# Designing a minibinder against YqeY-like protein

An arginine projects from a helix of our target, YqeY-like protein, offering a partner both a positively charged tip and a long hydrocarbon stem. Nearby lie threonines, hydrophobic side chains and other charges. What should a 77-residue helical minibinder set against such a surface?

The target sequence: MLIKQIKSDQEDARRAKAALTATLLTTLIGEAMMVAKNDQREAPTDDEVKEVIGRFVKGIRDTRAALEKAGTPADDPRLVTLEEERLVLVRYLPQQLTEAELTSIVTGILEADAKADMKSVMSALKGKYAGQYDGKLASTIVKKALGL

The starting binder: PKITREELKEKLEKGIKKTEDEEEREEVKESFDENFDNLSDETFSEFQAVYEFKQLMGFSEEEIEERMVMTWMILIM

The two are predicted to dock like this:
């Protein structure tokens, strides 16, 4: 269970005095446990934990964008901290496909099925690689491969 | 903004009072009464950082009150 792994990592981080990681994981555990508690369950599912992680990553991305728009230099401690937090969190998510890997997968689908269309290719990607790619990037790659 | 020890105390008191499960509320209340005034500076800093991150994520102060109780259970209990 992902929540058990994250709890173990939080304990390790506290023992190691790794304050950034310990605080981030404490906060994450708290939100994930609130999800289960609000549904009267003892523990969150792996999918629920991943959804919470996704919300954290989005919040970090939005805060970073706001600081950058305000002219904050790239070496500002706040921007450095936000990136470190993002890197900790994304390790718990499925590994993301590169643009090259995604392109290779799409090309392979088209070679195997001469009747493939936008719907069937996107469905095949979702069926096997859900959560491992940016949906907009995948749509763009598939459109280009189909000549649309 | 930086939460003070007094502000953290108030957040936890409000969160405990709002805890619906009677057993959980009583256990957290007992732990809080026993330990809050003796929190080390290090542990207090952990609560500050969690509070700041919750604000960054856009939680309202009311939502943070409940979450600070969960944080107490993780860090203290």
């Amino acid at each position: 269970m992902l929540i058990k792994q994250i709890k173990s990592d939080q304990e390790d981080a506290r023992r190691a005095k790794a304050a950034l990681t310990a605080t981030l994981l404490t906060t994450l555990i708290g939100e994930a446990m609130m999800v289960a508690k609000n549904d009267q369950r003892e523990a969150p599912t792996d999918d629920e934990v991943k959804e919470v992680i996704g919300r954290f990553v989005k919040g970090i991305r939005d805060t970073r964008a706001a600081l950058e728009k305000a002219g904050t230099p790239a070496d500002d401690p706040r921007l450095v901290t936000l990136e470190e937090e993002r890197l900790v969190l994304v390790r718990y998510l499925p590994q993301q496909l590169t643009e090259a890997e995604l392109t290779s997968i799409v090309t392979g689908i088209l070679e195997a099925d001469a009747k493939a269309d936008m719907k069937s290719v996107m469905s095949a990607l979702k069926g096997k690689y859900a959560g491992q790619y940016d949906g907009k990037l995948a749509s763009t790659i598939v459109k280009k491969a189909l000549g649309l | 903004p930086k939460i003070t020890r007094e502000e953290l105390k108030e957040k936890l008191e409000k969160g405990i009072k709002k805890t619906e499960d009677e057993e959980e509320r009583e256990e957290v209340k007992e732990s809080f009464d026993e330990n809050f005034d003796n929190l080390s500076d290090e542990t207090f800093s952990e609560f500050q950082a969690v509070y700041e991150f919750k604000q960054l994520m856009g939680f309202s102060e009311e939502e943070i009150e409940e979450r600070m109780v969960m944080t107490w259970m993780i860090l203290i209990m």

Each trial makes substitutions in the parent, the best binder so far. All structures here are predicted, and all effects are computed from the modelled interface rather than measured.

## 1. E46W+E66I+L75A

The binder's Glu46 forms a salt bridge with target Arg14, its Glu66 grazes target Met34, and its Leu75 rests against target Arg14 and Thr26. What happens if all three change? Predicted affinity is far lower, and no reliable bound arrangement emerges. Lost charge pairing and packing around Arg14 may be responsible, but this trial cannot separate the substitutions.

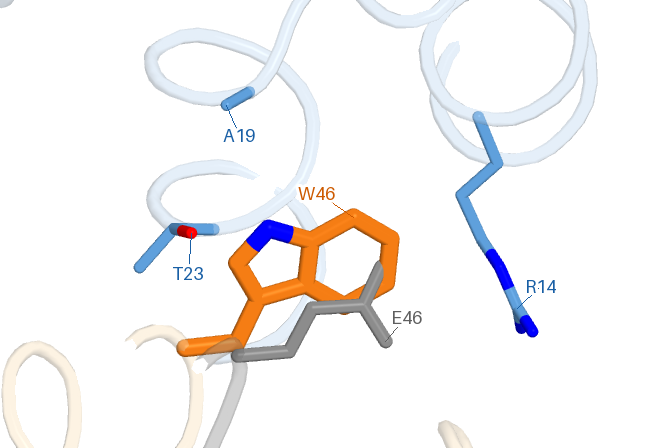
E46W is shown with the old side chain in gray, the new one in orange, and target Arg14, Ala19 and Thr23 in blue. The close-ups each come from a single predicted structure, whose polar contacts are dashed; a bond that most other predictions lack is treated as absent in the text.

## 2. K2S

Does the binder's Lys2, in a loop with no lasting target contact, gain anything by becoming serine? The substitution is predicted to be neutral. Serine does not engage the target either, which probably explains why.

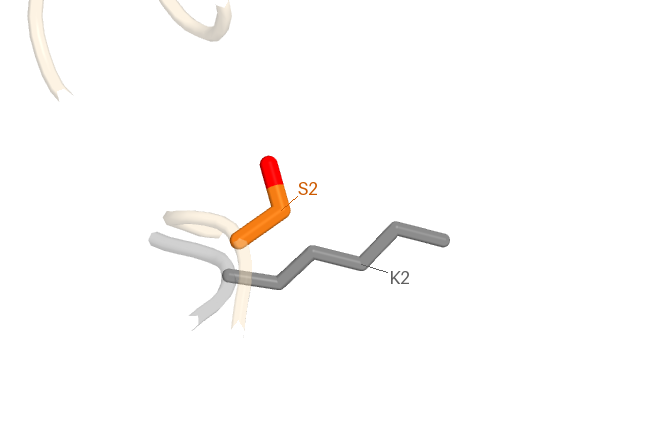
K2S is shown with no target residue near enough to draw.

## 3. F59Y

The binder's loop residue Phe59 leans on target Glu31. What does adding a hydroxyl do? Predicted affinity is about the same. Tyr59 keeps the packing and hydrogen-bonds to Glu31, and binder Met57 reaches target Ile60, but binder Lys54 loses its hydrogen bond to the backbone of target Thr27. The gains and the loss may cancel.

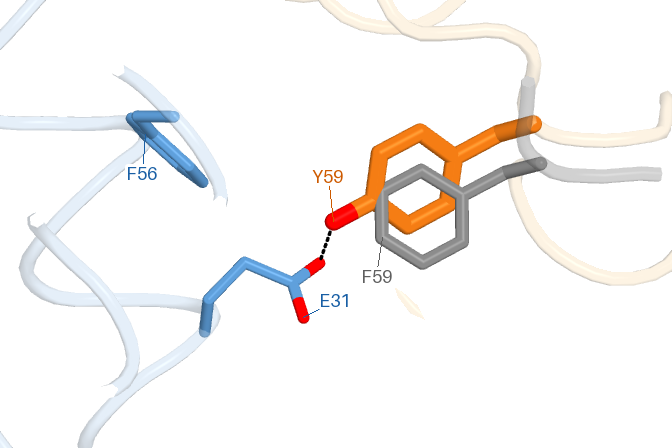
F59Y appears with target Glu31 and Phe56.

## 4. E24S

Glu24, in the binder's second helix, forms a salt bridge with target Lys37. How does serine fare there? The predicted effect is negligible. Ser24 has no stable contact, but binder Glu66 now pairs with Lys37, plausibly compensating.

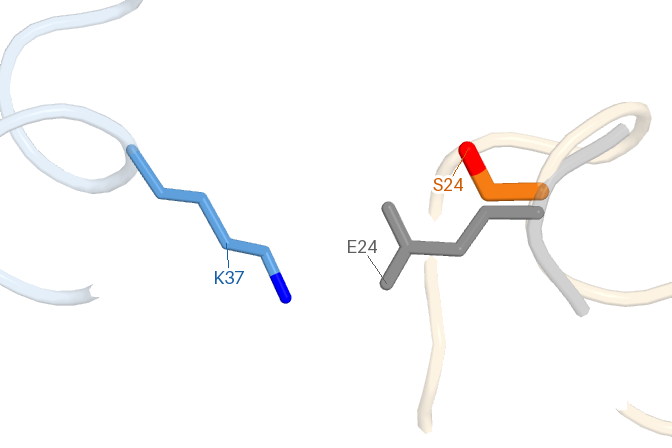
E24S appears with target Lys37.

## 5. L75S

What if Leu75, lying against target Arg14 and Thr26 from the binder's fourth helix, becomes small and polar? The predicted effect is strongly negative. Ser75 only brushes Thr26. Binder Glu42 also loses its salt bridge to target Lys17, and binder Val50 its contact with Thr26, suggesting that leucine helps seat this whole region.

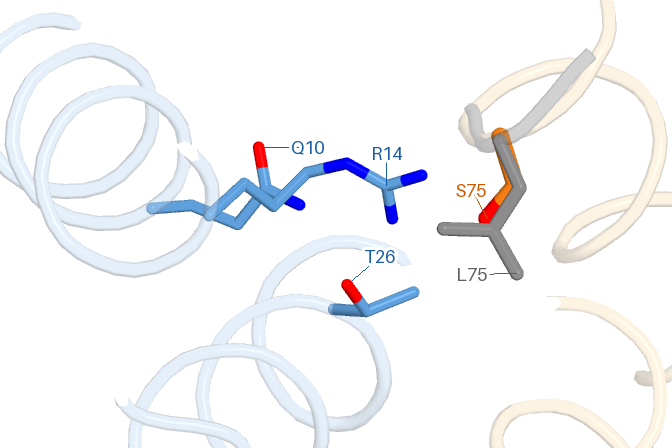
L75S is shown beside target Gln10, Arg14 and Thr26.

## 6. M57Y

Met57, in the binder's third helix, touches target Phe56 and Gly59. How does an aromatic ring compare? Predicted affinity is higher, and this variant replaces the starting design as the parent. Tyr57 lies against Phe56, perhaps profiting from ring-to-ring contact. Elsewhere, the backbone of binder Leu75 gains a hydrogen bond to target Arg14 while binder Leu56 leaves target Thr63, so a shift in seating may contribute.

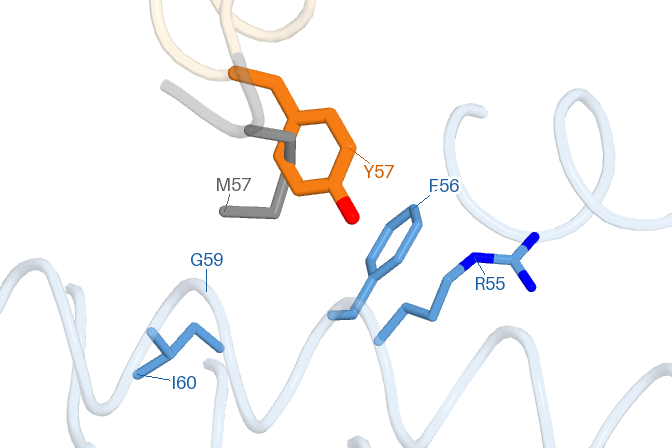
M57Y appears with target Arg55, Phe56, Gly59 and Ile60.

## 7. F53M

One turn away, the binder's Phe53 contacts target Leu24, Thr27 and Phe56. What comes of trading its ring for a flexible chain? The substitution is predicted to be beneficial and joins the parent. Met53 nestles against target Thr23, Leu24 and Thr27, while binder Lys54 comes away from Thr27. Methionine may follow this helical surface more easily than a rigid ring does.

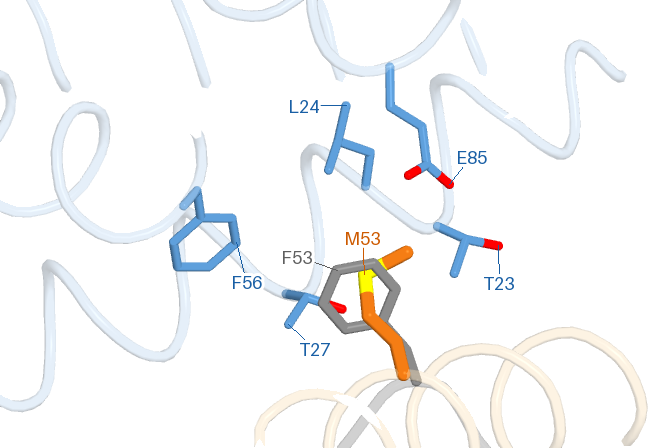
F53M is shown among target Thr23, Leu24, Thr27, Phe56 and Glu85.

## 8. L56F

Leu56, also in the binder's third helix, now has no persistent target contact. Does a larger side chain make a difference? Predicted affinity hardly moves, so leucine stays. The new phenylalanine does reach target Thr63 and Leu82, a reminder that added contact need not improve a design.

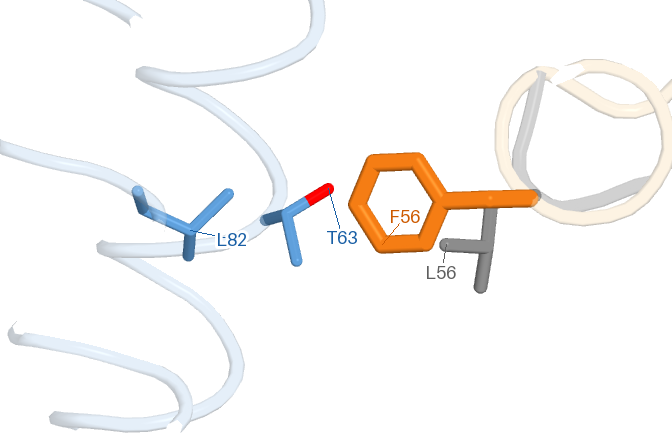
L56F appears with target Thr63 and Leu82.

## 9. E66D+R67F+M70Q

Along the binder's fourth helix, Glu66 touches target Met34, Arg67 packs and pairs its charge with target Glu31, and Met70 covers target Gly30, Met33 and Met34. How does this face respond to remodelling? The predicted effect is negative.

Asp66 scarcely reaches Met34, Phe67 meets target Thr27, Gly30 and Glu31 without a salt bridge, and Gln70 retains only Met34. Binder Met53 and Phe59 lose target Thr23 and Glu31, respectively. Reduced hydrophobic cover at position 70 is one possible cause among several.

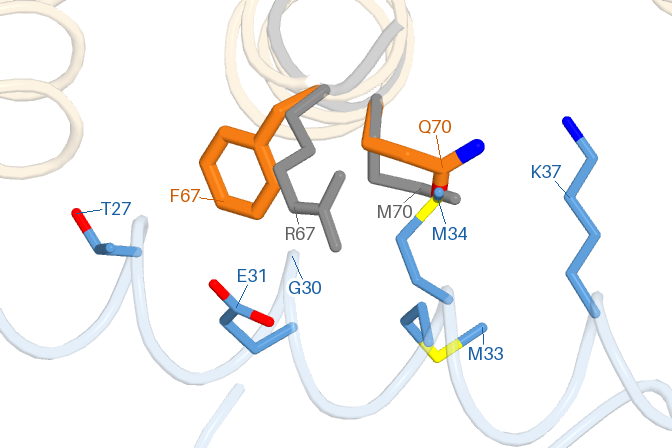
M70Q and R67F are shown with target Thr27, Gly30, Glu31, Met33 and Met34.

## 10. E42Q+R67V+L75E

The binder's Glu42 and Arg67 form salt bridges with target Lys17 and Glu31, while its Leu75 sits against target Arg14 and Thr26. What follows from removing those charges and placing an acid near Arg14? The combination is predicted to be severely deleterious. No dependable complex is modelled, so the cause is uncertain, though a new charge may be poor compensation for lost packing and salt bridges.

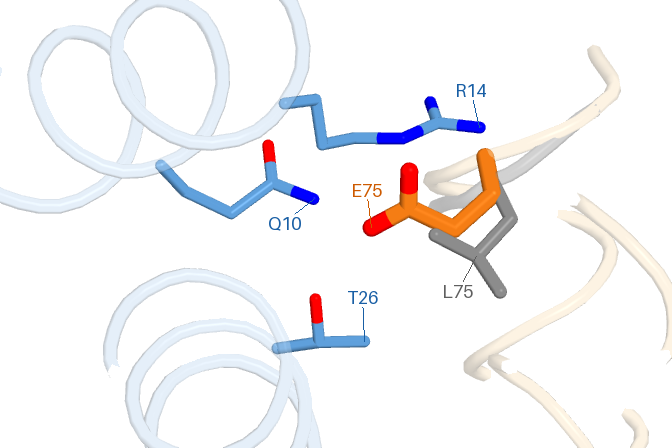
L75E, with the variant overlaid on the parent's pose, appears beside target Gln10, Arg14 and Thr26.

## 11. E24G+F59M+L75M

Binder Glu24 pairs with target Lys37, binder Phe59 touches target Glu31, and binder Leu75 meets target Arg14 and Thr26. What do a glycine and two methionines do in their places? Predicted affinity is lower. Both methionines preserve the earlier contacts, but Gly24 loses Lys37, and binder Lys54 loses its salt bridge to Glu31. Those losses, or glycine's tendency to loosen helices, could contribute, but no substitution can be singled out.

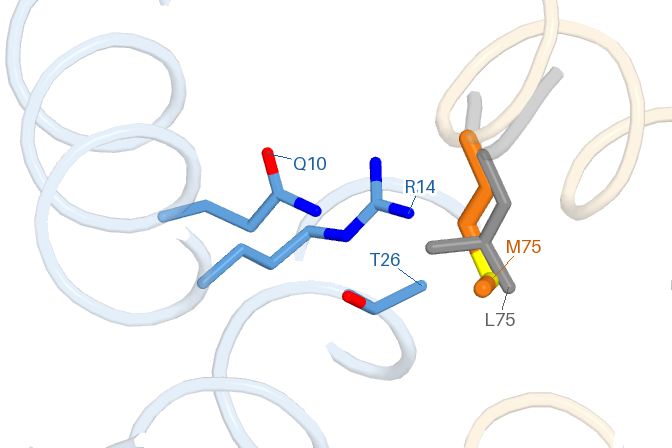
L75M appears with target Gln10, Arg14 and Thr26.

## 12. E46Y+K54G+L75W

The binder's Glu46 and Leu75 both engage target Arg14, and its Lys54 pairs with target Glu31. What if large rings replace the first two and glycine the third? Predicted affinity is much lower, and the binder cannot be placed with confidence. Crowding near Arg14 and the removal of salt bridges are both plausible causes.

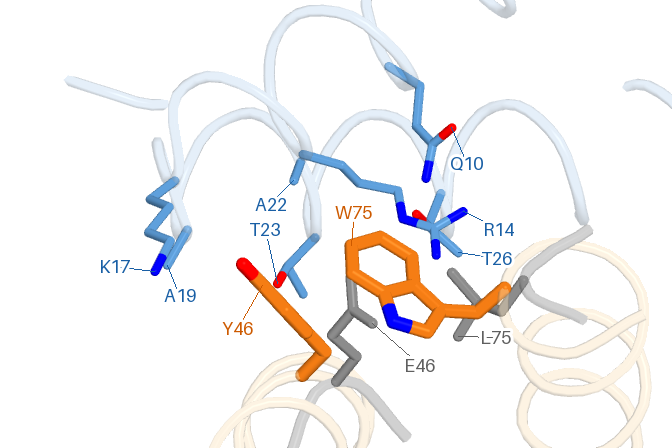
L75W and E46Y are shown with target residues including Arg14, Lys17, Thr23 and Thr26.

## 13. R67H

The binder's Arg67 lies along target Glu31 and forms a salt bridge with it. How does histidine compare? It is predicted to be neutral and is not carried forward. His67 hydrogen-bonds to Glu31 and also touches target Met34, while binder Lys54 and Leu56 regain target Thr27 and Thr63, respectively. These contacts may offset the missing salt bridge.

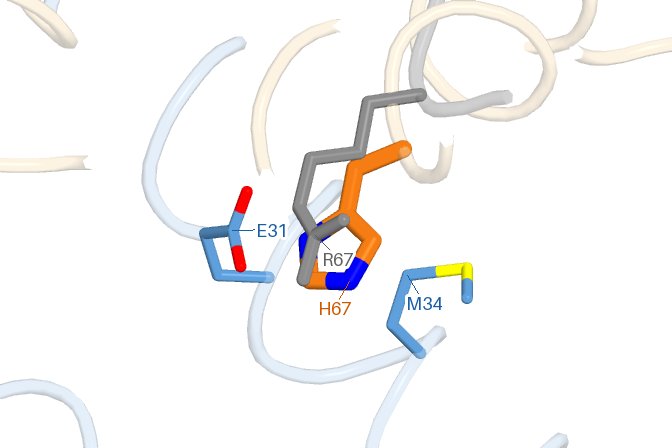
R67H appears with target Glu31 and Met34.

## 14. L75A

The binder's Leu75 meets target Arg14 and Thr26 and hydrogen-bonds to Arg14 through its backbone. What happens when the only change is trimming its side chain to a methyl group? The predicted effect is large and negative, with no trustworthy placement of the binder. Since alanine has the same backbone and suits helices, leucine's hydrophobic bulk is probably what is missing.

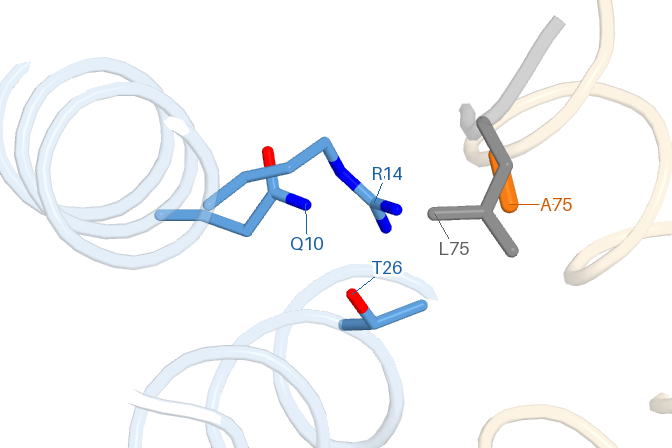
L75A is shown beside target Gln10, Arg14 and Thr26.

## 15. R67K

Does it matter whether arginine or lysine at binder position 67 supplies the salt bridge to target Glu31? Predicted affinity is essentially unchanged, and the parent keeps arginine. Lys67 preserves both packing and charge pairing, so arginine's particular shape seems unnecessary.

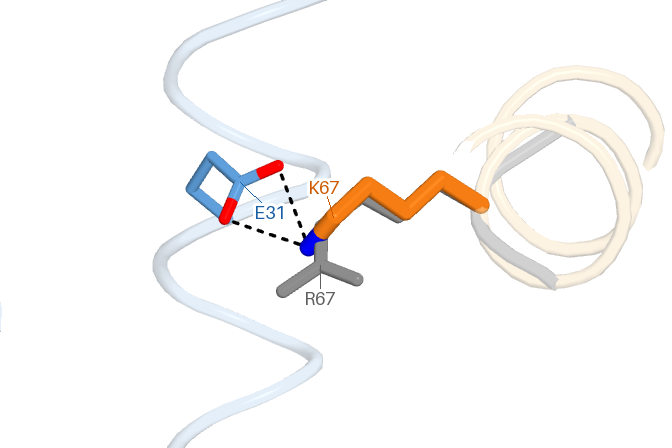
R67K appears with target Glu31.

## 16. E46Q

Glu46, in the binder's third helix, forms a salt bridge with target Arg14. What if it keeps its size but loses its charge? The substitution is predicted to be strongly deleterious. Gln46 makes only glancing contact with Arg14, and no other contact changes, which points to the charge pairing itself as important.

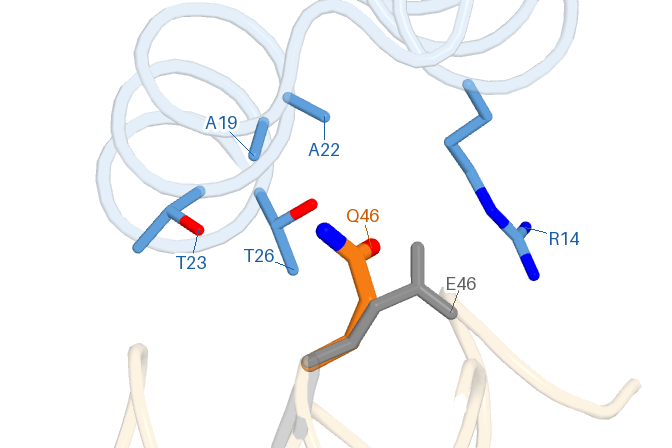
E46Q is shown with target Arg14, Ala19, Ala22, Thr23 and Thr26.

## 17. M70F

The binder's Met70 lies across target Gly30, Met33 and Met34. How does phenylalanine, also hydrophobic, fare here? Predicted affinity is far lower. Phe70 touches target Met33, Met34 and Lys37 but leaves Gly30, while binder Ile74 gains target Thr26. Glycine leaves a hollow on a helix surface, which methionine may enter more readily than a broad ring.

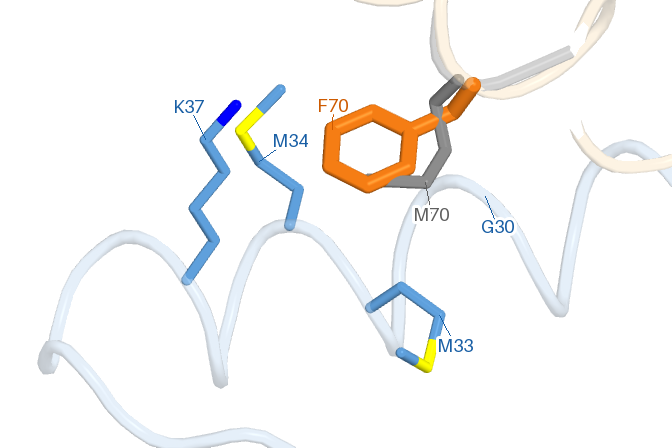
M70F appears with target Gly30, Met33, Met34 and Lys37.

## 18. M53Y

The binder's Met53 rests on target Thr23, Leu24 and Thr27. What does a ring bearing a hydroxyl do there? The predicted effect is negative. Tyr53 keeps those neighbours and adds a hydrogen bond to target Glu85, so the contacts alone do not explain the result. As with phenylalanine, a rigid ring may fit less comfortably.

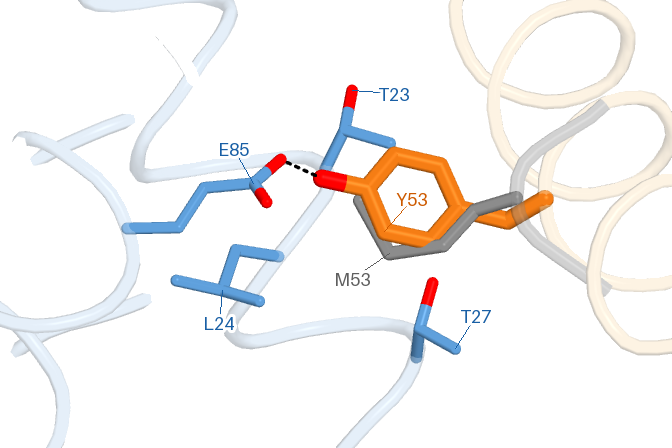
M53Y is shown with target Thr23, Leu24, Thr27 and Glu85.

## 19. K54Y+Y57M+M73K

The binder's Lys54 pairs with target Glu31, its Tyr57 touches target Phe56, and its Met73, in the fourth helix, has no regular target partner. What is the net effect of changing them together? Predicted affinity is higher, and all three substitutions are kept.

Tyr54 lies against target Thr27 and Glu31 and hydrogen-bonds to the latter. Met57 still touches Phe56, Lys73 stays off the interface, and binder Phe59 leaves Glu31. Tyr54 is a tempting explanation, especially as methionine at 57 fares worse than tyrosine in trial 6, but no variant isolates its contribution.

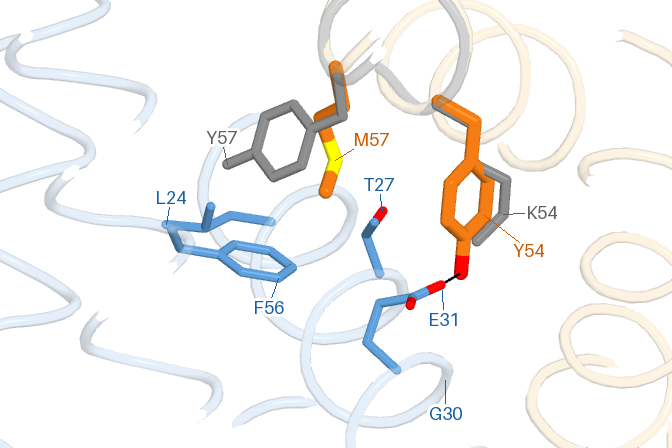
K54Y and Y57M appear with target Leu24, Thr27, Gly30, Glu31 and Phe56.

## The resulting design

The best design is that of trial 19: PKITREELKEKLEKGIKKTEDEEEREEVKESFDENFDNLSDETFSEFQAVYEMYQLMGFSEEEIEERMVMTWKILIM

With position 57 back to methionine, it differs from the start by F53M+K54Y+M73K. Its predicted affinity is far higher than the starting binder's, and its interface is modelled with confidence.

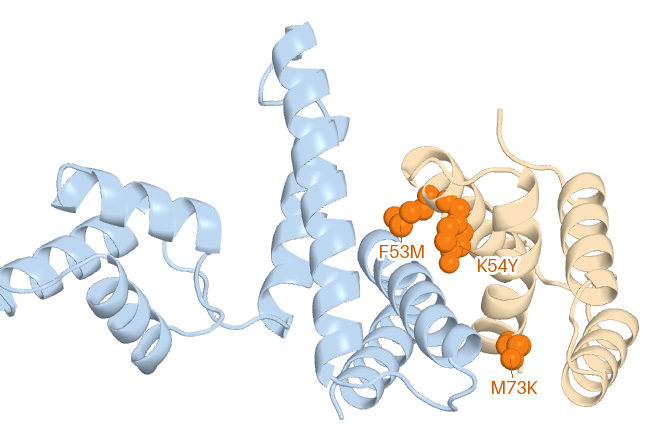
The final complex shows the target in pale blue and the binder in pale orange, with side chains that differ from the start as orange spheres.

## What does this target want from a binder?

The predictions favor meeting target Arg14 with both charge and packing: glutamate at binder position 46, and leucine at 75, which also covers target Thr26. They favor flexible methionines at binder position 70, over target Gly30, Met33 and Met34, and at 53, against target Thr23, Leu24 and Thr27.

There is more freedom around target Glu31, where arginine, lysine and histidine serve similarly at binder position 67. Tyrosine at 54 offers packing and a hydrogen bond, though its support comes only from a combination. Against target Phe56, tyrosine at binder position 57 is preferred as a single substitution, yet methionine is compatible with the best design.

The predictions argue against neutralizing binder Glu46, shrinking Leu75 to alanine or serine, or putting the tested aromatic rings at 53 or 70. They favor the right charge and fit at these positions over simply adding contacts.